# Substitutions in a minibinder against Babesia prefoldin subunit 2

The binder covers a surface of Babesia prefoldin subunit 2 made of an exposed strand, its neighboring turn and the helices alongside. Nothing here has been made or assayed: all structures and binding effects are predictions.

Target: MDSIEAKREAYKKLEKERVRLLGQMDDLSQESAEHTLVLNTLSTLPDDRRCYRIIGKVAVERTVAEVRPALAAYAEKVNELQKATEEKLNFINQEVAKLTRAFTTPTENA

Starting binder, 84 residues: MRSRSRSRVVVFEFEEADGEPAVFVIEGDPEETVEELIKLLLSEGMSEEEIERVFRKVFGDDEEAVRFFRRFLRIFRRFRRRRR

Predicted starting complex, target first:
């Protein structure tokens, strides 16, 4: 694989990863919005309101006061993952920009 | 084409059999939660029509979850104890 072909392969790998991270970011954004809606609803309910929490195959009886902080903690983890994903996207975008400039920079090449 | 499923979180307010208000918070893959949700709603005295309405409100954009719900409810109906 020559130098230009190596750069094209690197560019293709970066773009593939970029698309994957963009999809992940979209998923995390939708999940964050869902958590916000649920937390807003729970904020309007009495602390002692009976709240059945269904997680996968498990159902447990709680109160709104107990479920609210658990969902808030999870929402915070989603926000952290969003930030980490955004940082990865920024890095990928910078690497793509470097490769794009390398393709357009005047050199001694024919 | 939508083929991947992602984790969901949904809230639904309802009235229990004793008349007291309550709320569901449903977390996770819709397909994994369907069975437990149906069992709980039936135990709270909801009719199958009301349960279907809840399902459409909560999972209406997930055709696989709705299809699974309908199949499971048909089967579960045969073994369900009568409720007041």
């Amino acid at each position: 694989m020559d130098s230009i072909e190596a750069k094209r392969e690197a560019y293709k790998k970066l773009e593939k990863e970029r698309v994957r991270l963009l999809g992940q970011m979209d998923d995390l954004s939708q999940e964050s919005a869902e958590h916000t809606l649920v937390l807003n609803t729970l904020s309007t309910l009495p602390d002692d309101r009976r709240c059945y929490r269904i997680i996968g195959k498990v159902a447990v009886e709680r109160t709104v006061a107990e479920v609210r902080p658990a969902l808030a903690a999870y929402a915070e983890k989603v926000n952290e993952l969003q930030k980490a994903t955004e940082e990865k996207l920024n890095f990928i975008n910078q690497e793509v920009a470097k490769l794009t400039r390398a393709f357009t920079t005047p050199t001694e090449n024919a | 084409m939508r083929s991947r499923s992602r984790s969901r979180v949904v809230v639904f307010e309802f009235e229990e059999a004793d008349g007291e208000p309550a709320v569901f918070v449903i977390e996770g893959d819709p397909e994994e939660t369907v069975e437990e949700l149906i069992k709980l709603l039936l135990s709270e005295g909801m009719s199958e029509e009301e349960i279907e309405r809840v399902f459409r409100k909560v999972f209406g954009d997930d055709e696989e979850a709705v299809r699974f719900f309908r199949r499971f409810l048909r089967i579960f109906r045969r073994f369900r104890r009568r409720r007041r």

Each mutant is compared with the parent, the best design so far, and its substitutions are dropped unless it becomes the new parent. Target residues are labelled as such; all others are the binder's.

## 1. Glu44 to Asp

Glu44, in the first helix, hydrogen-bonds to target Tyr52. The Asp variant is likely to bind about as well as the parent. The shorter side chain only grazes the tyrosine, suggesting that this bond is dispensable.

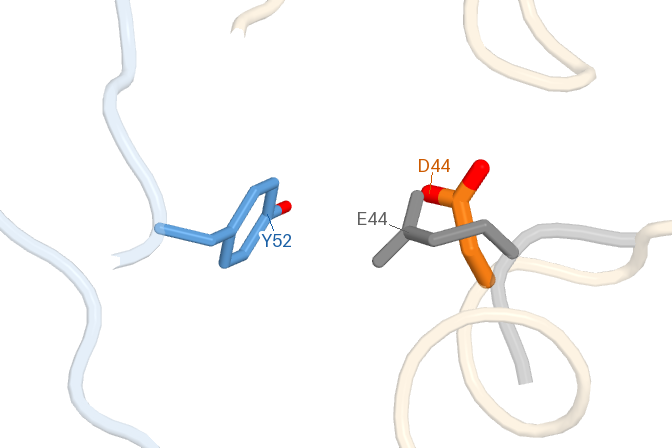
Glu44 to Asp near target Tyr52, with the old side chain gray, the new one orange and target residues blue. Only one of the repeated predictions is pictured each time, with dashes for its possible hydrogen bonds; some don't hold up in repeat predictions, and the text doesn't count them.

## 2. Val11 to Ile, Glu13 to Asp

In the first strand, Val11 rests on target Val38 and Thr41, while Glu13 skims target Thr41, Leu45 and Arg49. This mutant should bind less tightly than the parent, by prediction. It has no reliable modelled placement, so contacts cannot show which substitution is responsible.

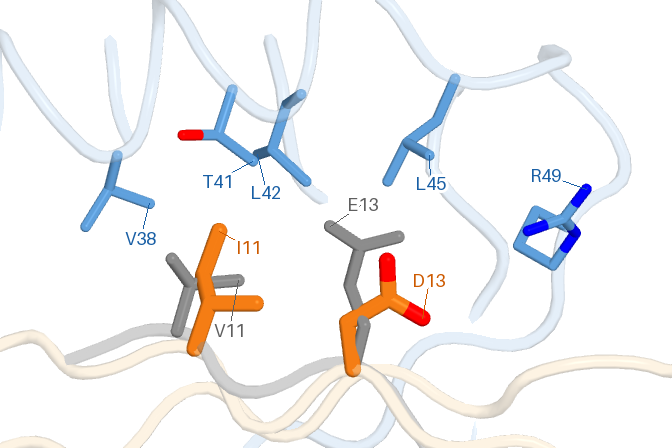
Val11 to Ile and Glu13 to Asp, with target Val38, Thr41, Leu42, Leu45 and Arg49.

## 3. Phe14 to Tyr, Glu27 to Asp

Phe14 lies against target Tyr52. Glu27, in the second strand, forms a salt bridge with target Arg53, contacts target Ile55 and Leu71, and pairs its backbone with target Ile54 and Gly56. The predicted result is a large setback, with no dependable binding geometry. Asp may be too short for those side-chain contacts, but the added hydroxyl at 14 could also be responsible.

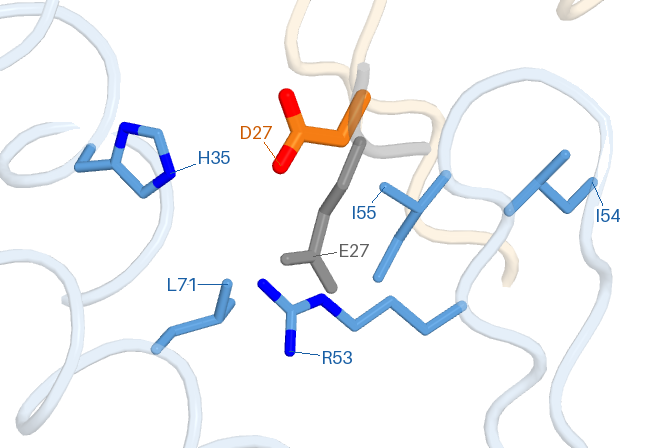
Glu27 to Asp, with target Arg53, Ile54, Ile55 and Leu71.

## 4. Glu16 to Asp, Phe68 to Leu

Glu16, in the first strand, forms a salt bridge with target Arg50 and a hydrogen bond with target Tyr52. Phe68, in the third helix, makes no lasting target contact. With both substitutions, modelled association seems to improve, and this mutant becomes the parent.

Asp16 keeps only the salt bridge, and Leu68 stays off the interface. Thr33 and Leu37 settle against target Ile54, while Arg8 leaves target Glu34. The gain may reflect repacking, but cannot be assigned to either substitution.

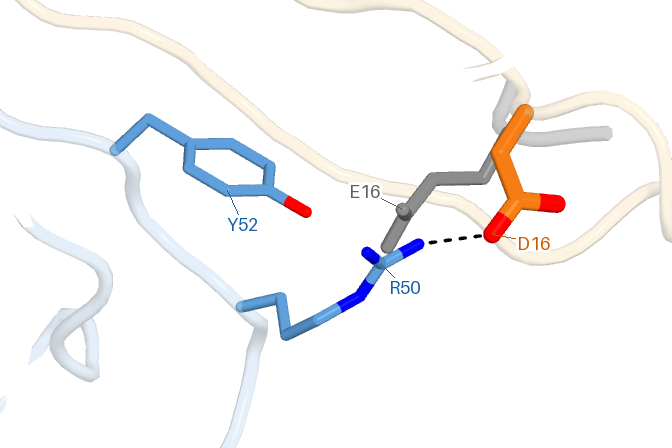
Glu16 to Asp, with target Arg50 and Tyr52.

## 5. Ala22 to Tyr, Glu27 to Trp

Ala22, in the second strand, touches target Arg50, and Glu27 pairs with target Arg53. The predicted effect is to weaken binding greatly. No trustworthy complex emerges. Either large ring could crowd the paired strands, and Trp also removes the negative charge.

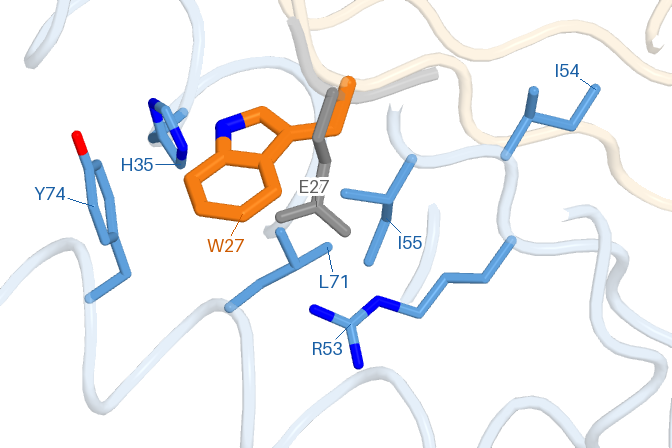
Glu27 to Trp, with target His35, Arg53, Ile55, Leu71 and Tyr74.

## 6. Asp16 to Tyr, Glu36 to Ser

Asp16 pairs with target Arg50, and Glu36, in the first helix, leans on target Lys57. With both substitutions applied, binding is expected to be maintained. Tyr16 hydrogen-bonds to target Tyr52, and Ser36 to the backbone of target Gly56. Glu20 takes over the salt bridge to target Arg50, which may offset the lost charge.

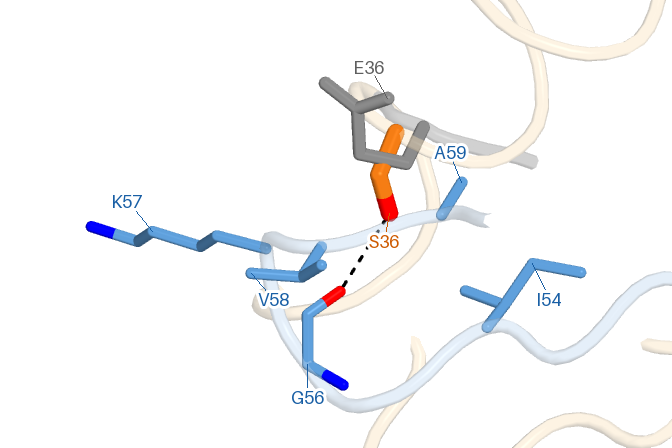
Glu36 to Ser, with target Gly56, Lys57 and Val58.

## 7. Arg4 to Lys, Glu27 to Arg

Arg4 sits in a loop without stable target contact; Glu27 meets target Arg53, Ile55 and Leu71. The variant is predicted to bind less avidly than the parent. Lys4 remains free. Arg27 keeps the backbone pairing but trades those partners for target Tyr74. Placing a positive charge near target Arg53 is a plausible cause.

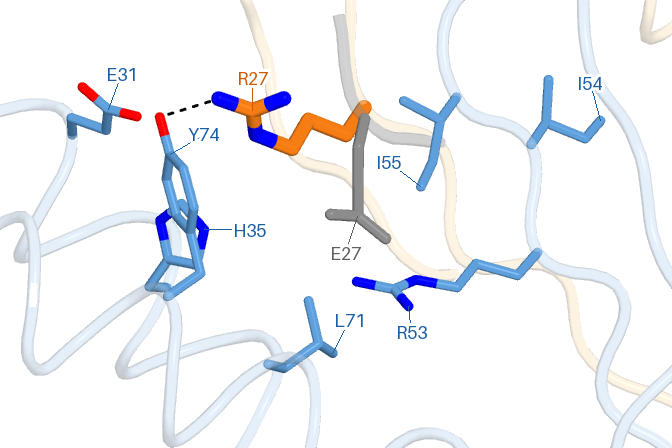
Glu27 to Arg, with target Arg53, Ile55, Leu71 and Tyr74.

## 8. Phe24 to Trp, Val25 to Gly

Phe24 lies on target Tyr52. Val25 contacts target Val38, Leu42 and Leu71 and pairs its backbone with target Tyr52 and Ile54. This mutant is expected to bind far less tightly than the parent. Its position on the target is unresolved. Gly removes a hydrophobic anchor and favors strands poorly, though the bulk of Trp may contribute.

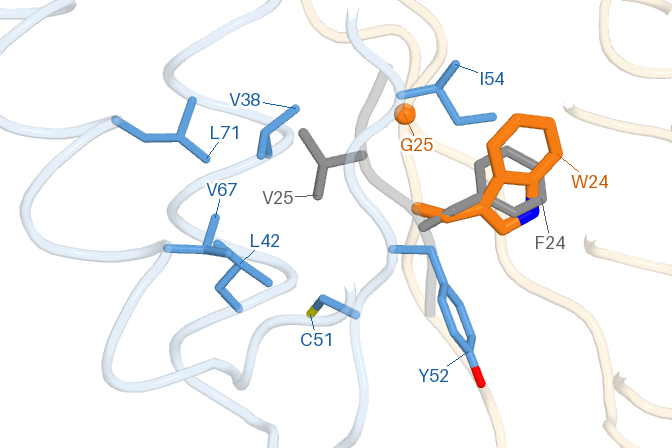
Phe24 to Trp and Val25 to Gly, with target Val38, Leu42, Tyr52, Ile54 and Leu71.

## 9. Val9 to Thr, Glu27 to Ser

Val9, in the first strand, touches target Glu34, His35 and Val38; Glu27 holds the salt bridge to target Arg53. In summary, the predicted change is neutral. Thr9 retains the histidine contact and a backbone hydrogen bond to target Glu34. Ser27 hydrogen-bonds to target Arg53, so a neutral polar partner can apparently stand in for the acid.

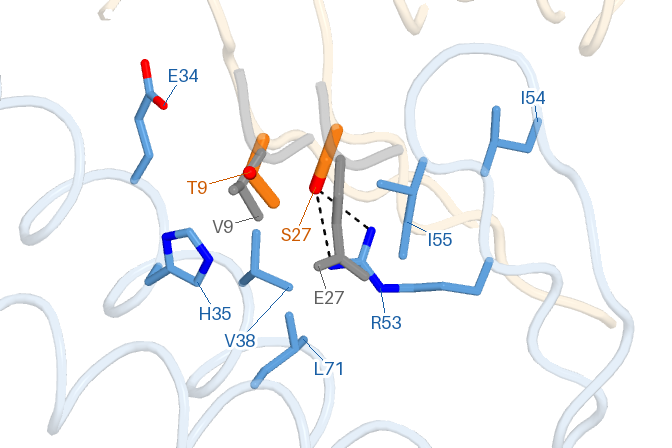
Val9 to Thr and Glu27 to Ser, with target Glu34, His35, Val38 and Arg53.

## 10. Phe14 to Ile, Ala22 to Pro

Phe14 contacts target Tyr52, and Ala22 target Arg50. With this pair, computed association seems to hold. Ile14 loses the tyrosine, but Pro22 touches both target residues, and its neighbors engage target Arg49. These gains may balance the losses.

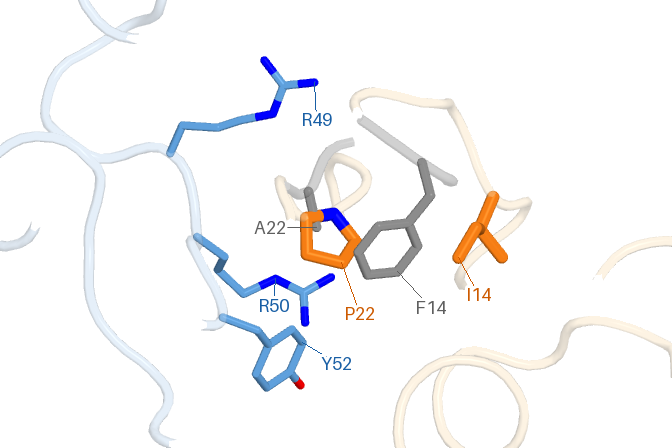
Phe14 to Ile and Ala22 to Pro, with target Arg49, Arg50 and Tyr52.

## 11. Glu27 to Ala, Leu40 to Lys

Glu27 pairs with target Arg53, while Leu40, in the first helix, covers target Tyr52 and Ile54. The computed effect is to weaken binding. Ala27 keeps only backbone pairing with target Ile54, and Lys40 touches only the tyrosine. Losing the arginine's partner or putting charge on a hydrophobic patch could each explain it.

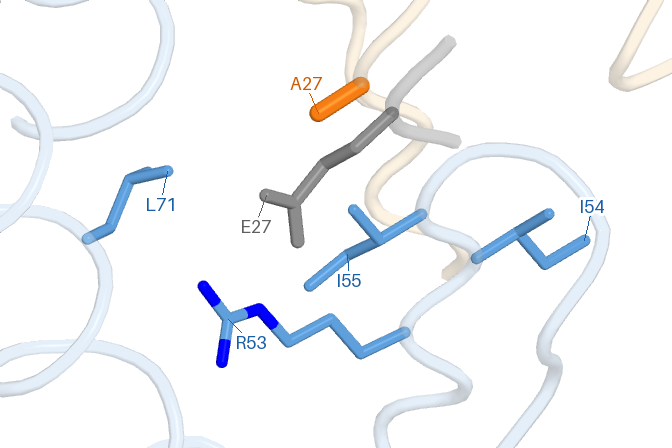
Glu27 to Ala, with target Arg53, Ile54, Ile55 and Leu71.

## 12. Glu36 to Gln

Glu36 rests against target Lys57. With Gln in place, predicted binding is maintained. The amide keeps that contact and hydrogen-bonds to the lysine's backbone. As with Ser, the negative charge appears unnecessary here.

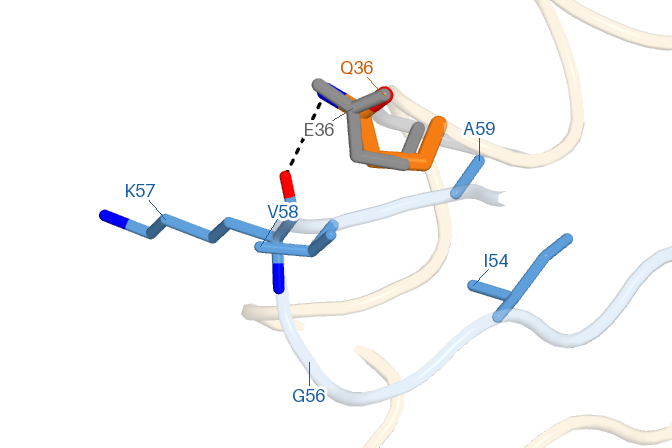
Glu36 to Gln, with target Gly56, Lys57 and Val58.

## 13. Val11 to Ile

Val11 sits on target Val38 and Thr41. The Ile variant is predicted to bind more avidly, and becomes the parent. Ile11 additionally reaches target Leu42, probably filling the hydrophobic helix face better, and Arg8 regains its salt bridge to target Glu34. This points toward Asp13 as the liability in mutant 2, although that mutant had a different parent.

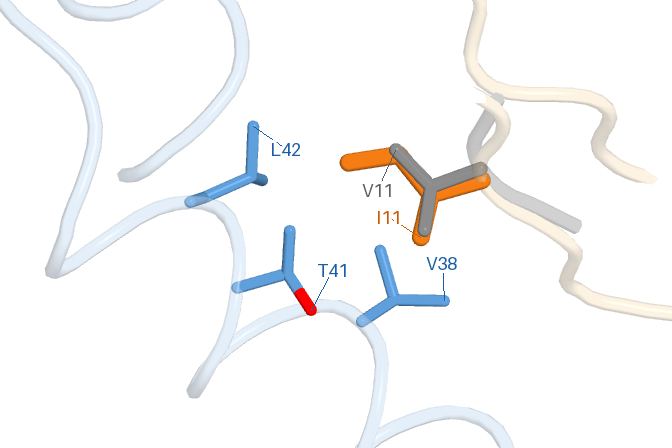
Val11 to Ile, with target Val38, Thr41 and Leu42.

## 14. Ile26 to Glu, Glu27 to Ile

Ile26 lies against target Ile54, and Glu27 pairs with target Arg53 and the backbone of target Ile54. As modelled, this mutant should bind far less tightly than the parent. Both new residues scarcely reach the isoleucine, and Arg6 loses target Asp27 and Gln30. The swap presumably mismatches both sides of the strand, with charge facing a hydrophobic residue and hydrocarbon facing arginine.

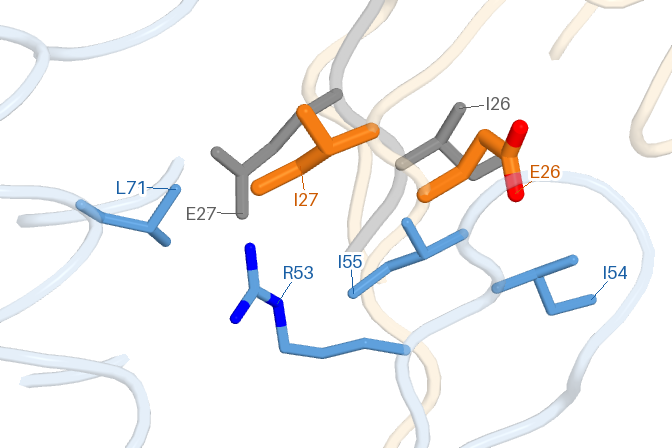
Ile26 to Glu and Glu27 to Ile, with target Arg53, Ile54, Ile55 and Leu71.

## 15. Val10 to Ile, Val25 to Ile

Val10 just brushes target Val38, while Val25 presses against it from the paired strand. The prediction is an improvement, and this mutant becomes the parent. Ile10 remains marginal. Ile25 keeps the backbone pairing and now contacts target Leu42, Cys51 and Leu71 instead. Fuller packing of this pocket is the likelier explanation, though neither substitution is tried alone.

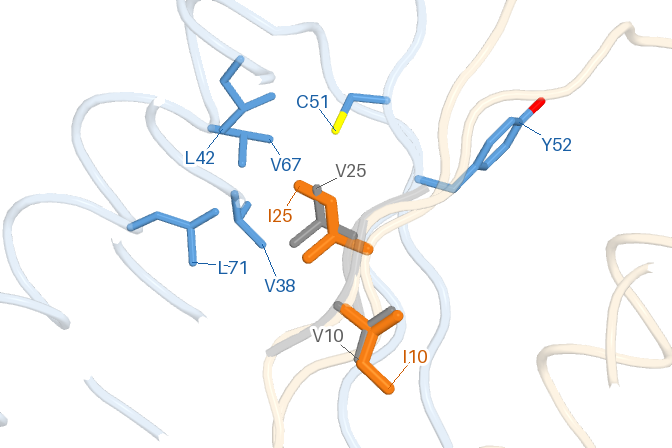
Val10 to Ile and Val25 to Ile, with target Val38, Leu42, Cys51 and Leu71.

## 16. Arg8 to Ala, Glu36 to Gln

Arg8, in a loop, forms a salt bridge with target Glu34; Glu36 touches target Lys57 and Val58. With these substitutions, modelled association seems to deteriorate sharply. Ala8 hardly reaches the glutamate, and Arg6 loses its hydrogen bond to target Gln30. Gln36 again bonds to the backbone of target Lys57. Since Gln36 alone is neutral in an earlier parent, Ala8 is the stronger suspect, although mutant 4 improves without that salt bridge.

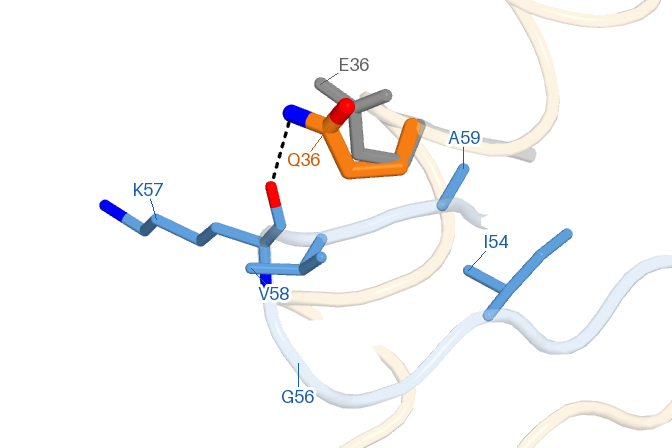
Glu36 to Gln, with target Ile54, Lys57 and Val58.

## 17. Met1 to Asn

Met1, at the start of the chain, has no persistent target contact. Replacing it is predicted to weaken binding greatly. Asn1 makes no such contact either, so the contacts leave this result unexplained.

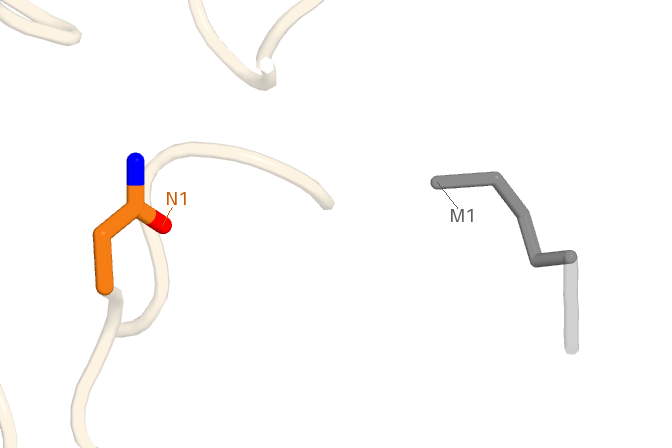
Met1 to Asn, with the old binder overlaid on the new pose and no target residue near enough to draw.

## The best design

Mutant 15 is the best overall, with a confidently modelled interface and far better predicted binding than the start. It carries Val10 to Ile, Val11 to Ile, Glu16 to Asp, Val25 to Ile and Phe68 to Leu.

Final binder: MRSRSRSRVIIFEFEDADGEPAVFIIEGDPEETVEELIKLLLSEGMSEEEIERVFRKVFGDDEEAVRLFRRFLRIFRRFRRRRR

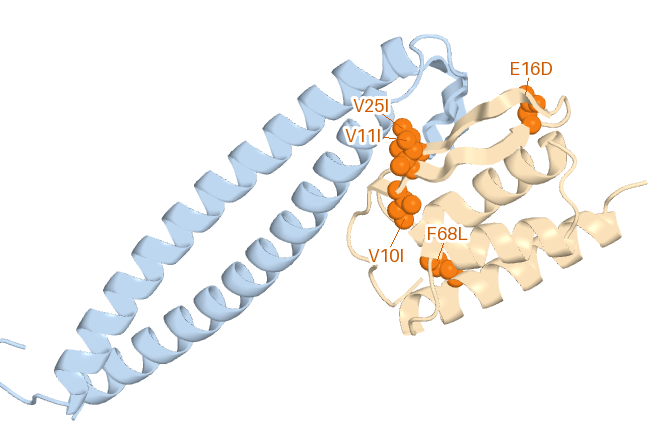
The final complex, with the target pale blue, the binder pale orange and side chains that differ from the start as orange spheres.

## What this target wants

The predictions favor a strand whose positions 23, 25 and 27 pair with the backbone of target Arg50, Tyr52 and Ile54. They favor Ile at 11, against target Val38, Thr41 and Leu42, and probably Ile at 25, against target Leu42, Cys51 and Leu71. The best design also covers target Ile54 and Tyr52 with hydrophobic residues at 24, 26, 37 and 40.

Around this core, they favor Glu at 27 facing target Arg53, with Ser tolerated, an acid near target Arg50, and Arg at 8 near target Glu34. Positions 36 and 44 accept the other polar residues tried.

Mutants with Gly at 25, charge at 26 or 40, added aromatic bulk at 22 or 24, or Asp, Ala, Ile, Arg or Trp at 27 are all predicted to bind worse, as is the one with Asp at 13. These are best avoided, though each comes with a second substitution. Replacing Met1 with Asn is also disfavored, for no evident structural reason.